# Substitutions at a nanobody interface with ribosomal protein uS2c

The target was the small ribosomal subunit protein uS2c (rps2) of Bigelowiella natans.

Target sequence: MNFELKNFNTIRINKNQTILIKTTNLENSSKEDTYQFILKMLKAGVHFGHKIKKWNPKMSPFIYQKLQGIHIIDIIQSYTYLKKACKLVYSKSLTDNYNTFLFVGTKKQSPIPNSIFYHASRCNSFYINNKWLSGMLTNWENTTRSINTLKYLKVYQKTNMFSKLSMKTHSIIDKKKNRLEKYFGGIQNMTSLPSTVILVGQHNEITASKECRKLGINNITILDTDCNPEFVDLFIPANDDSSSSLNLILGELQVAINIGRQKFCENLKTWKNSSSILKQI

Starting nanobody (VHH) sequence: EVQLVESGGGLVQPGGSLRLSCAASGFTFSDHYMAWYRQAPGKGRELVAGIYSDDSTSYADSVKGRFTISRDNAKNTLYLQMNSLRPEDTAVYYCARDDYTWGSYTRTDSWGQGTLVTVSS

Predicted structure:
């Protein structure tokens, strides 16, 4: 690769910091839109990794430099992988099957659980944001039984028969229902296994990753500098600690899913209208 | 320009097999979602099978276990192996590419002209 100054643009992060971006690594069709999105990623802090000591050396190809004791992720690679992930989830959302996507992120005392809930809810997708129970996917029959019990208890609590039970029995049923809601609330309307799982916080979700691999379910993972890229089918090297970084990345995945679902709905309408005219078959 | 040309349709008896082919040109084949759709008389077009850029596949419930989608990226060719054919599978089968340009959030689709599959009862 030949280095030339004309093949780079500078992006100003703030009044005292600039980053060179190699323009030949950017896709050509809308350079202005690309620059604006990369600026948005930089403002969101997508490029800020963990402390240097915490890094996984296998993330080395995705690290741009060290700055003030932390690794800086290569924002061009973050952009490229995010683009690939968005294109993939768009194509997988060309269906009326809402079981396609499951968002997973349970790391306590981080923005991950709230970001997972927010974005999954806004693209009619499912989520696990409290705790991944072993066998949630690999023992789907048992998971389905737990979901059905949760649904039953939610209806039962509204009946006159429930209102007439002792206070002790009320407490037992409430406790069971609250436990089931905590773990299964985000998947209570799932009727089949997902085809794609979106993971945040690899270290907290290793069991989910193993279950996906066993079942042949592809996962898309946001990988910070302390993560192992070898455990993942498709990944986005990015900051997984900040709310603004997570919301930008998950927001783009959310938008891509919604666009694909809208396209599928438009296709159905077009196909229904054309069927009243087509006589050749 | 994007071109999709289907072949392999014909008349077959129930329980028989056919293999549809779709020759593709004008784009990088391996980077795209490719799919087979069908349209039966008096009905809307429906998705039959799809293959994603990561080589994972999806199937309509009505064809699971009977149909297999595949592709040969070296030949830019999409395939649909149809086994255990039923009269309900009679339709015009279309090869399709649906593309999404991230950044501009634009979508385009491209369709072949279709190939007729008739399963006589």
């Amino acid at each position: 690769m030949n280095f030339e100054l004309k093949n780079f643009n500078t992006i100003r992060i703030n009044k005292n910091q600039t980053i060179l971006i190699k323009t030949t690594n950017l896709e050509n069709s809308s350079k202005e839109d690309t620059y604006q999105f990369i600026l948005k990623m930089l403002k969101a802090g997508v490029h800020f990794g963990h402390k240097i000591k915490k890094w996984n050396p296998k993330m080395s190809p995705f690290i741009y430099q060290k700055l003030q004791g932390i690794h800086i992720i290569d924002i061009i690679q973050s952009y490229t992988y995010l683009k690939k992930a968005c294109k993939l989830v768009y194509s997988k959302s060309l269906t009326d099957n809402y079981n396609t996507f499951l968002f997973v992120g349970t790391k306590k005392q981080s923005p991950i659980p709230n970001s997972i809930f927010y974005h999954a809810s806004r693209c009619n997708s499912f989520y696990i944001n409290n705790k991944w129970l072993s066998g949630m996917l690999t023992n789907w029959e048992n998971t389905t039984r737990s979901i059905n019990t949760l649904k039953y208890l939610k209806v039962y609590q509204k009946t006159n028969m429930f209102s007439k039970l002792s206070m002790k029995t009320h407490s037992i049923i409430d406790k069971k229902k609250n436990r089931l809601e905590k773990y299964f609330g985000g998947i209570q309307n799932m009727t089949s296994l997902p085809s794609t799982v979106i993971l945040v916080g690899q270290h907290n979700e290793i069991t989910a990753s193993k279950e996906c691999r066993k079942l042949g379910i592809n996962n898309i993972t946001i990988l910070d500098t302390d993560c192992n890229p070898e455990f993942v089918d498709l990944f986005i090297p990015a900051n997984d600690d900040s709310s603004s970084s997570l919301n930008l990345i998950l927001g783009e995945l959310q938008v891509a899913i919604n666009i694909g679902r809208q396209k599928f709905c438009e296709n159905l309408k077009t196909w229904k209208n054309s069927s009243s005219i087509l006589k050749q078959i | 320009e994007v071109q999709l040309v289907e072949s392999g349709g014909g008349l077959v008896q129930p329980g028989g097999s056919l293999r549809l082919s779709c020759a593709a040109s004008g784009f990088t084949f391996s980077d795209h979602y490719m799919a087979w759709y069908r349209q039966a008389p008096g009905k809307g077009r429906e998705l039959v099978a799809g293959i994603y850029s990561d080589d994972s596949t999806s199937y309509a419930d009505s064809v699971k276990g009977r149909f297999t989608i595949s592709r040969d990226n070296a030949k830019n060719t999409l395939y649909l192996q149809m086994n255990s054919l039923r009269p309900e599978d009679t339709a015009v089968y279309y090869c399709a590419r649906d593309d999404y340009t991230w950044g501009s959030y634009t979508r385009t689709d491209s369709w072949g002209q279709g190939t007729l599959v008739t399963v006589s009862s």

The site lay across several target helices. From the binder's CDR3 loop, W102 reached a largely nonpolar patch around target F37, Y79 and L82, while Y100 lay against target Y90 and I259. Charged target residues, including K87, E252, K263 and E266, bordered these patches. CDR1 and CDR2 covered the target's L88 to L94 stretch, and framework residues Y37, R45 and W111 met target W271.

All structures and outcomes here were computed rather than measured, with each change judged by how a structure prediction rated the interface. Each candidate was made from, and compared with, the best design so far, called the working design. Numbering is sequential along each chain and follows no antibody scheme. Residues belong to the binder unless identified as the target's.

## Candidate 1: G50V/S58Y/R107Y

G50 and S58 in CDR2 had no stable contacts, whereas R107 in CDR3 lay against target Y90 and K263 and formed a salt bridge with target E266. Predicted affinity decreased. Y58 reached target K92, Y107 met target I259 and K263, and V50 found no partner. The pose also moved, and no single substitution could be blamed.

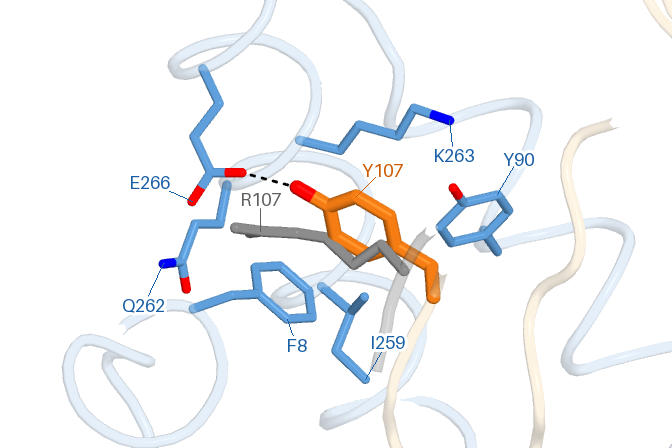
R107Y is shown near target Y90, I259, K263 and E266, with the old side chain gray, the new one orange and target residues blue. Here and below, any dashes link polar atoms that lie close in one sampled model; the text counts only contacts that most of the models share.

## Candidate 2: Y100W

Y100 in CDR3 sat among target C86, K87, Y90, A256 and I259. The calculation strongly disfavored tryptophan here, and no reliable pose emerged. The larger double ring probably did not fit the space between these helices.

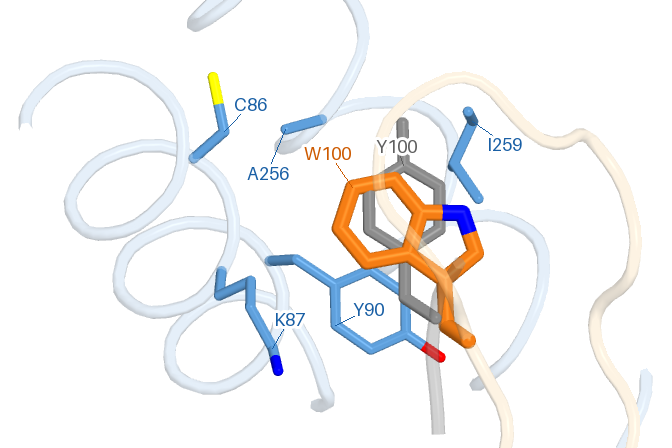
Y100W is shown with target C86, K87, Y90, A256 and I259.

## Candidate 3: R107Y

The arginine paired with target E266 was now replaced alone. This candidate came out ahead in the prediction and became the working design. Y107 kept the contacts with target Y90 and K263, added target I259 and hydrogen-bonded to target E266. In the adjusted pose, D98 gained a salt bridge to target K263, although Y105 left target I259.

A ring tipped with a hydroxyl plausibly suited this border between nonpolar and charged surface. The result also implicated G50V, S58Y or both in the first candidate's decline.

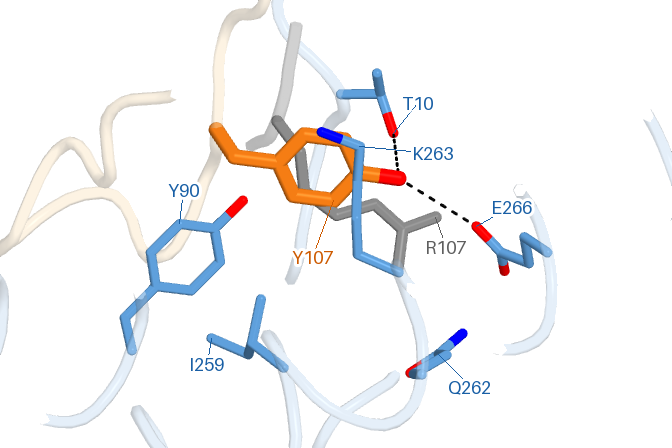
R107Y is shown with target Y90, I259, Q262, K263 and E266.

## Candidate 4: H32D/T106R/S110H

H32 in CDR1, like T106 and S110 in CDR3, made no lasting contact with the target. The candidate was expected to be a slightly weaker binder. D32 formed a salt bridge with target K87 and Y105 regained target I259, while R106 and H110 stayed free. An exposed ion pair may barely repay the cost of displacing water.

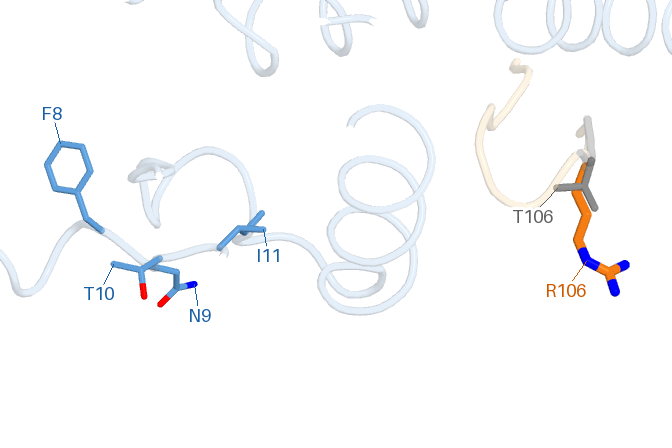
T106R is shown beside target F8, N9, T10 and I11.

## Candidate 5: H32Y/T106R/S110H

The same three noncontacting positions were changed, this time with tyrosine at 32. Predicted affinity probably decreased. The pose shifted, but none of the new side chains engaged the target, so the contacts offered no explanation.

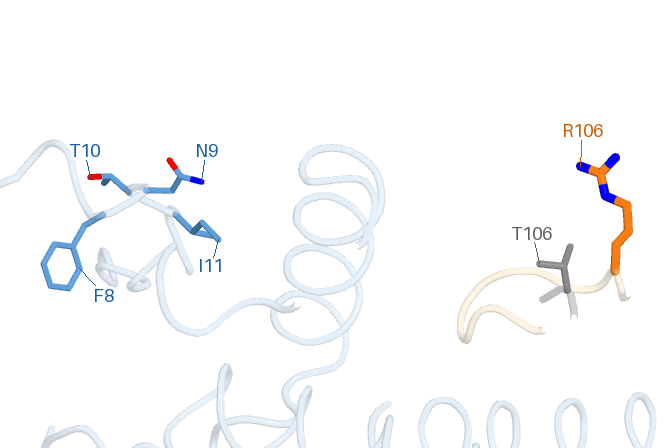
T106R is shown with the target segment from F8 to I11.

## Candidate 6: H32N/T101K/T106R/S110H

Asparagine was tried at 32, and T101, another CDR3 residue without a stable partner, joined the set. The calculation slightly favored this combination, and all four substitutions were carried forward. None made a persistent contact. Any benefit was presumably indirect, through loop shape or overall charge.

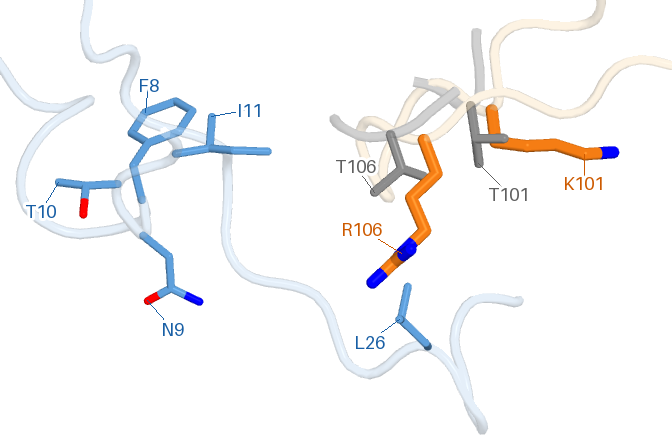
T106R and T101K are shown with target F8 to I11 and L26.

## Candidate 7: F27S/K101T

Neither F27 in CDR1 nor K101 in CDR3 held on to the target. The pair came out behind in the prediction. The replacements made no contacts either, but the binder moved, separating D99 from target K87, Y100 from target C86 and D54 from target N218. Phenylalanine at 27 often supports the fold of CDR1, so its removal may have unsettled neighboring loops.

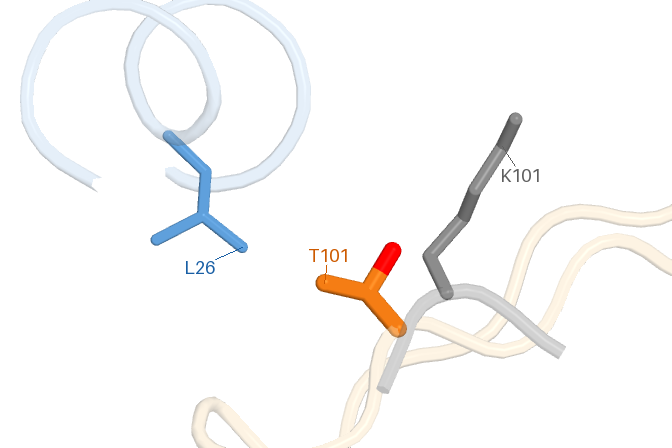
K101T is shown near target L26.

## Candidate 8: N32T/K101T

The return to threonine at 101 was next paired with a change at N32, which also lacked a target partner. Predicted affinity fell slightly. Neither threonine engaged the target, leaving the small loss unexplained.

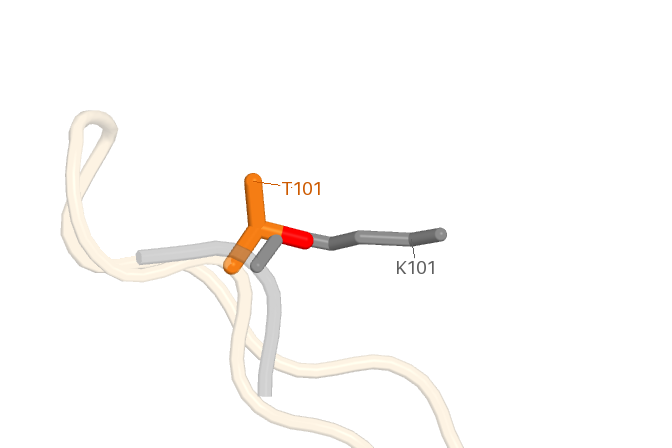
K101T is shown with no target residue close enough to draw.

## Candidate 9: K101T/S104D

In CDR3, K101 was free and S104 only grazed target I21, K22, T24 and L26. A weaker binder was predicted. T101 remained free, D104 lay close to target D33, and Y107 lost its contact with target I259. Repulsion between the two carboxylates was a plausible cause, although K101T may have contributed.

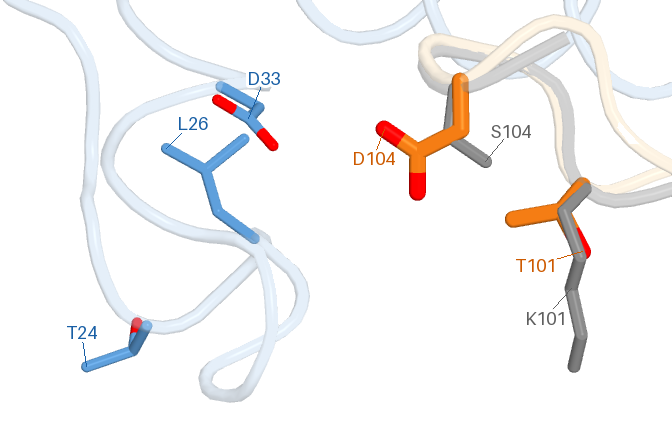
S104D and K101T are shown with target T24, L26 and D33.

## Candidate 10: S30D/K101T

S30 in CDR1, like K101, had no regular target contact. The candidate was slightly disfavored by the calculation. The pose changed without either new residue finding a partner. Every candidate with K101T had fallen behind, hinting at a small cost, but that substitution was never tested alone.

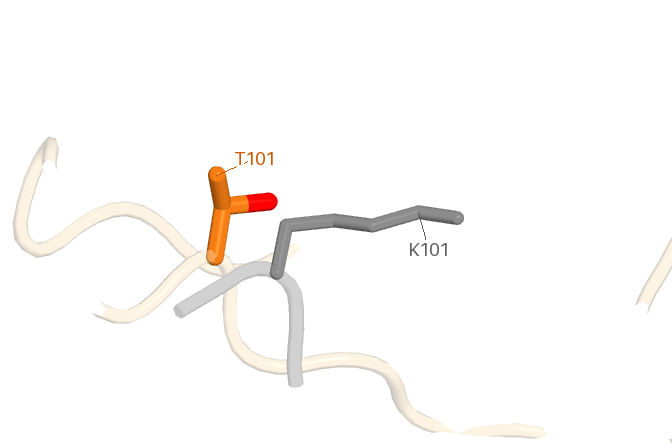
K101T is shown without any target residue in drawing range.

## Candidate 11: G50A/S53N/S58R/K101E/Y105H

In CDR2, S53 brushed target L88, while G50 and S58 were free. In CDR3, K101 was also free, and Y105 touched target I21 and V255 and hydrogen-bonded to target E252. Predicted affinity increased, and all five substitutions entered the working design.

N53 hydrogen-bonded to the backbone of target K84 and rested on target L88, and R58 formed a salt bridge with target D96. A50 skimmed target T95, which Y33 and L47 now also contacted. H105 preserved the hydrogen bond to target E252, although D98 lost its salt bridge to target K263. Broader engagement around CDR2 may have supplied the gain. E101 stayed free, suggesting that a positive charge there was not essential.

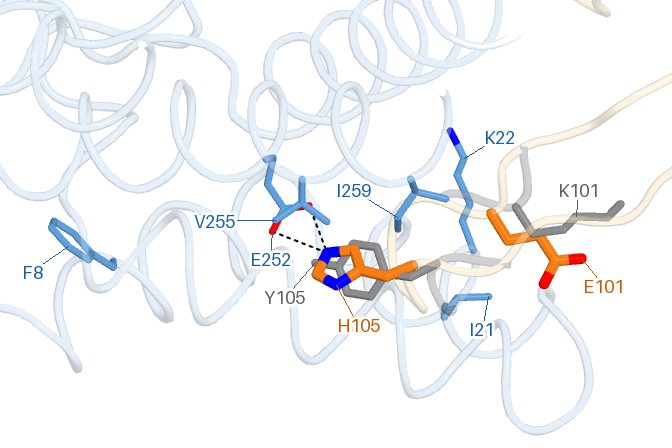
Y105H and K101E are shown with target I21, E252, V255 and I259.

## Candidate 12: N53M/R58Y/Y100M/Y107F/D109E

All five positions were engaged: N53 with target K84, R58 with target D96, Y100 and Y107 with target Y90 and I259, and D109 with target K263. The candidate came out behind in the prediction.

M53 lost the backbone hydrogen bond, Y58 traded the salt bridge for contact with target T95, and F107 lost target I259 and E266. M100 retained most of the tyrosine's neighbors, and E109 kept its ion pair. Several modest losses of polar contact and fit may have added up.

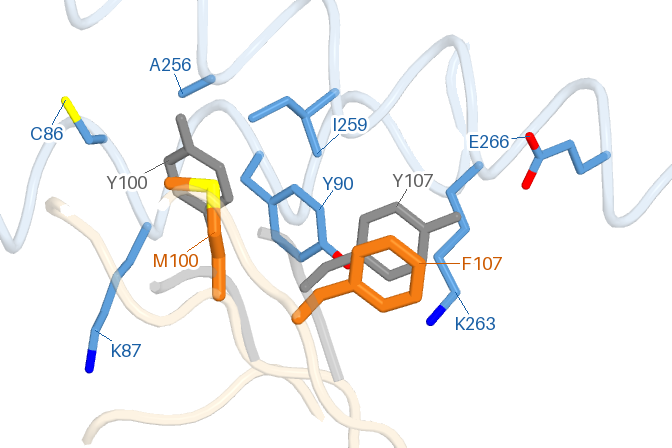
Y100M and Y107F are shown with target C86, Y90, I259, K263 and E266.

## Candidate 13: N53H/R58S

These CDR2 substitutions replaced the partners of the target's K84 backbone and D96 side chain. Predicted affinity decreased sharply. H53 touched target K84 and L88 without a hydrogen bond, and S58 made no stable contact. Y33, Y37 and Y52 each lost packing, while framework Q39 gained contacts around target W271. This wider rearrangement may have mattered more than either lost bond.

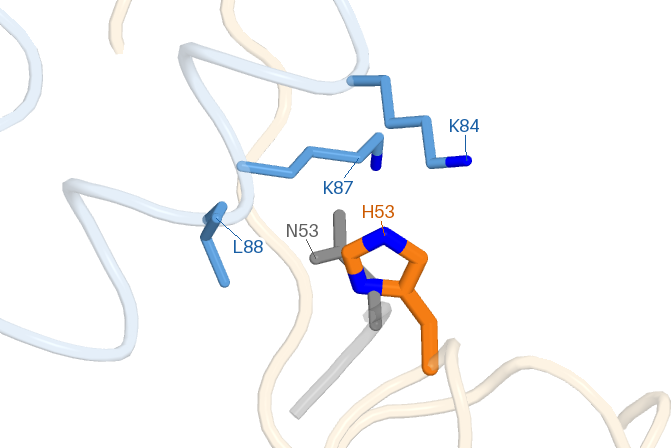
N53H is shown with target K84, K87 and L88.

## Candidate 14: S56D/R58H

S56 in CDR2 lightly touched target K92 and N218, and R58 was paired with target D96. A much weaker binder was predicted. H58 hydrogen-bonded to target S91, while D56 only skimmed target K84 and L88. Y33 moved from target S91, L94 and T95 to target K87, suggesting that the new bonds came at the expense of established packing along this helix.

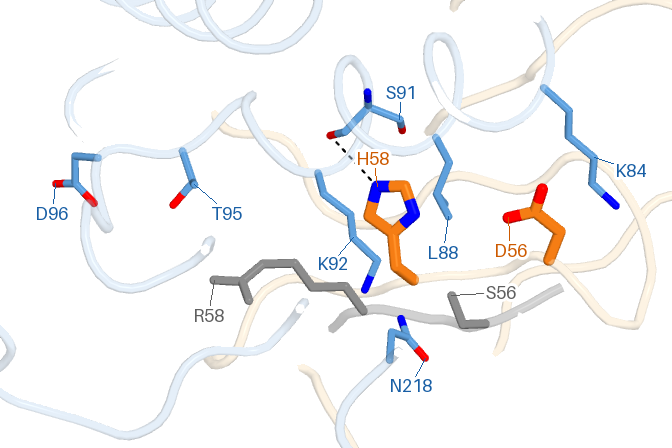
R58H and S56D are shown with target K84, L88, S91, K92 and D96.

## Candidate 15: R58T/W102F

R58 supplied the salt bridge to target D96, and W102 lay against target F37, Y79, L82, K83, C86 and E252. Predicted affinity was essentially unchanged, and the working design was retained.

F102 kept the same neighbors, so a smaller aromatic ring appeared sufficient. T58 had no partner, but N53 bonded to target S91 and D98 again paired with target K263. The salt bridge at 58 seemed dispensable, at least with such compensation.

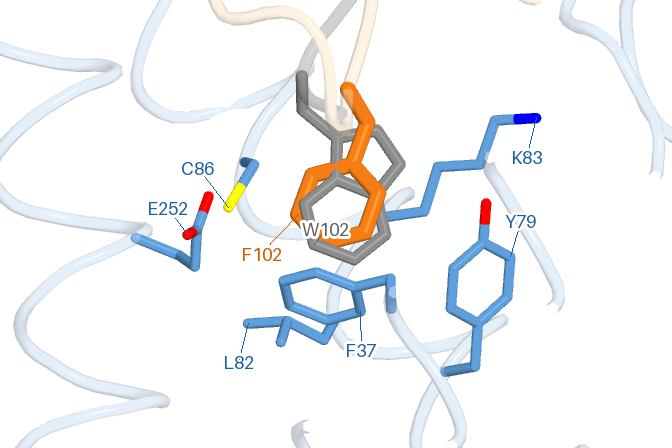
W102F is shown with target F37, Y79, L82, K83, C86 and E252.

## Candidate 16: S30D/R58H/D99E/G103L/S104R

R58 and D99 formed salt bridges with target D96 and K87, respectively. S30 and G103 were free, and S104 grazed target D33. The candidate came out slightly ahead in the prediction and became the working design.

L103 settled against target D33, T34, F37 and Y79, extending the patch covered by W102. H58 touched target T95, R104 still only grazed target D33, and D30 and E99 had no stable partners. Elsewhere, N53 lost its contacts and D98 regained target K263. Surface buried by leucine may have offset the lost polar bonds, but its contribution was not isolated.

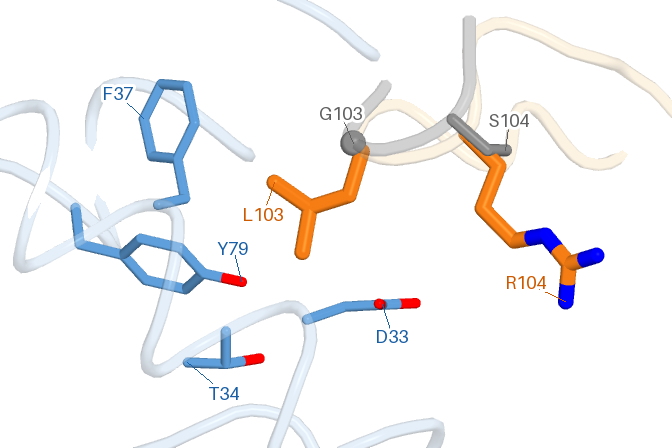
G103L and S104R are shown with target D33, T34, F37 and Y79.

## Candidate 17: Y52E/Y107Q/D109Q

Y52 in CDR2 covered target S91, K92 and T95. In CDR3, Y107 covered target Y90, I259 and K263, and D109 paired with that lysine. The calculation strongly disfavored the replacements.

E52 made only a hydrogen bond to target S91, Q107 lost target I259, and Q109 exchanged its salt bridge for a hydrogen bond to target N267. Flexible polar side chains probably could not replace the broad faces of two rings, and the lost charge may have compounded this.

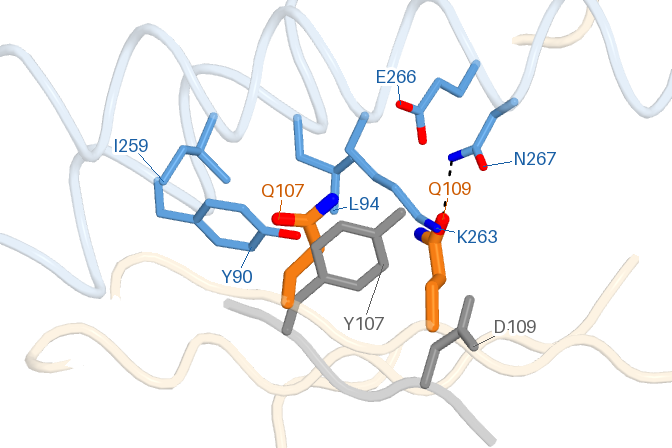
Y107Q and D109Q are shown with target Y90, I259, K263 and N267.

## Candidate 18: W102Q

W102 still occupied the patch formed by target F37, Y79, L82, K83 and C86. With glutamine, predicted affinity fell steeply, and the binder could not be placed reliably. Given the earlier tolerance of phenylalanine, this suggested a need for a large nonpolar side chain rather than for tryptophan specifically.

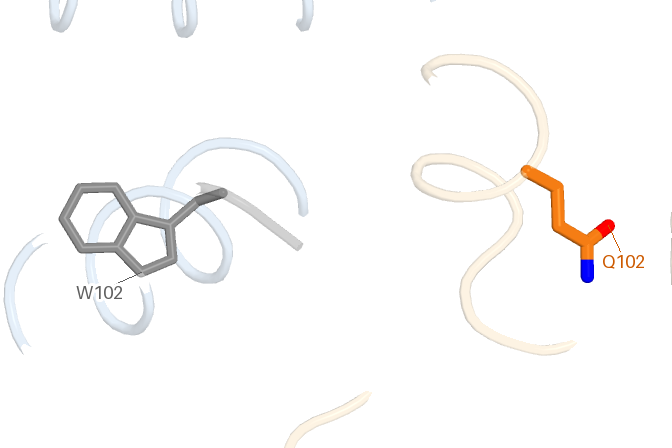
W102Q is shown with the old binder laid onto the new pose and no target residue close enough to draw.

## The final design and the target's preferences

Candidate 16 was the best overall. Its modelled interface was confident, and it was expected to be a much stronger binder than the starting nanobody. It carried S30D/H32N/G50A/S53N/S58H/D99E/T101E/G103L/S104R/Y105H/T106R/R107Y/S110H.

Final sequence: EVQLVESGGGLVQPGGSLRLSCAASGFTFDDNYMAWYRQAPGKGRELVAAIYNDDSTHYADSVKGRFTISRDNAKNTLYLQMNSLRPEDTAVYYCARDEYEWLRHRYTDHWGQGTLVTVSS

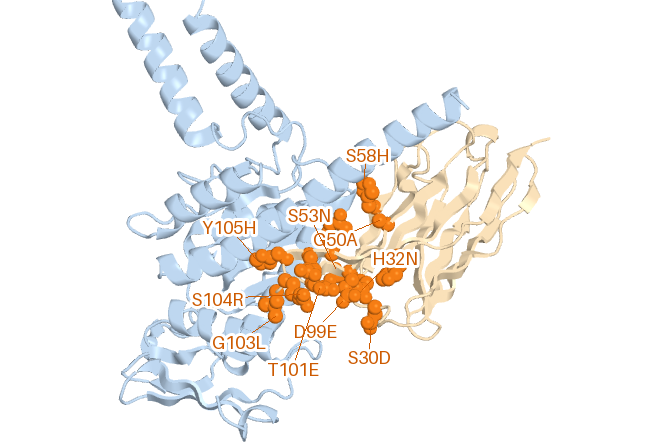
The final complex is shown with the target pale blue, the binder pale orange and side chains that differ from the start as orange spheres.

The predictions favored a CDR3 built around well-fitted aromatic residues. Position 102 suited tryptophan, or apparently phenylalanine, against target F37, Y79 and L82, with leucine at 103 a plausible extension. Tyrosines at 100 and 107 covered target Y90 and I259, and R107Y was the only substitution favored when made alone.

Around this core, the favored designs placed a hydrogen-bonding ring at 105 beside target E252 and acidic residues at 98 and 109 near target K263. Y33 and Y52 covered the target helix around S91 to T95, while framework Y37, R45 and W111 held target W271. Position 58 accepted varied side chains, with outcomes that seemed to depend on the accompanying changes.

The calculation disfavored tryptophan at 100 and glutamine at 102. It also disfavored combinations that removed the rings at 52 and 107, placed an acid beside target D33, or displaced Y33 from its patch. New hydrogen bonds and salt bridges did not reliably raise predicted affinity, particularly when aromatic packing was lost along the way.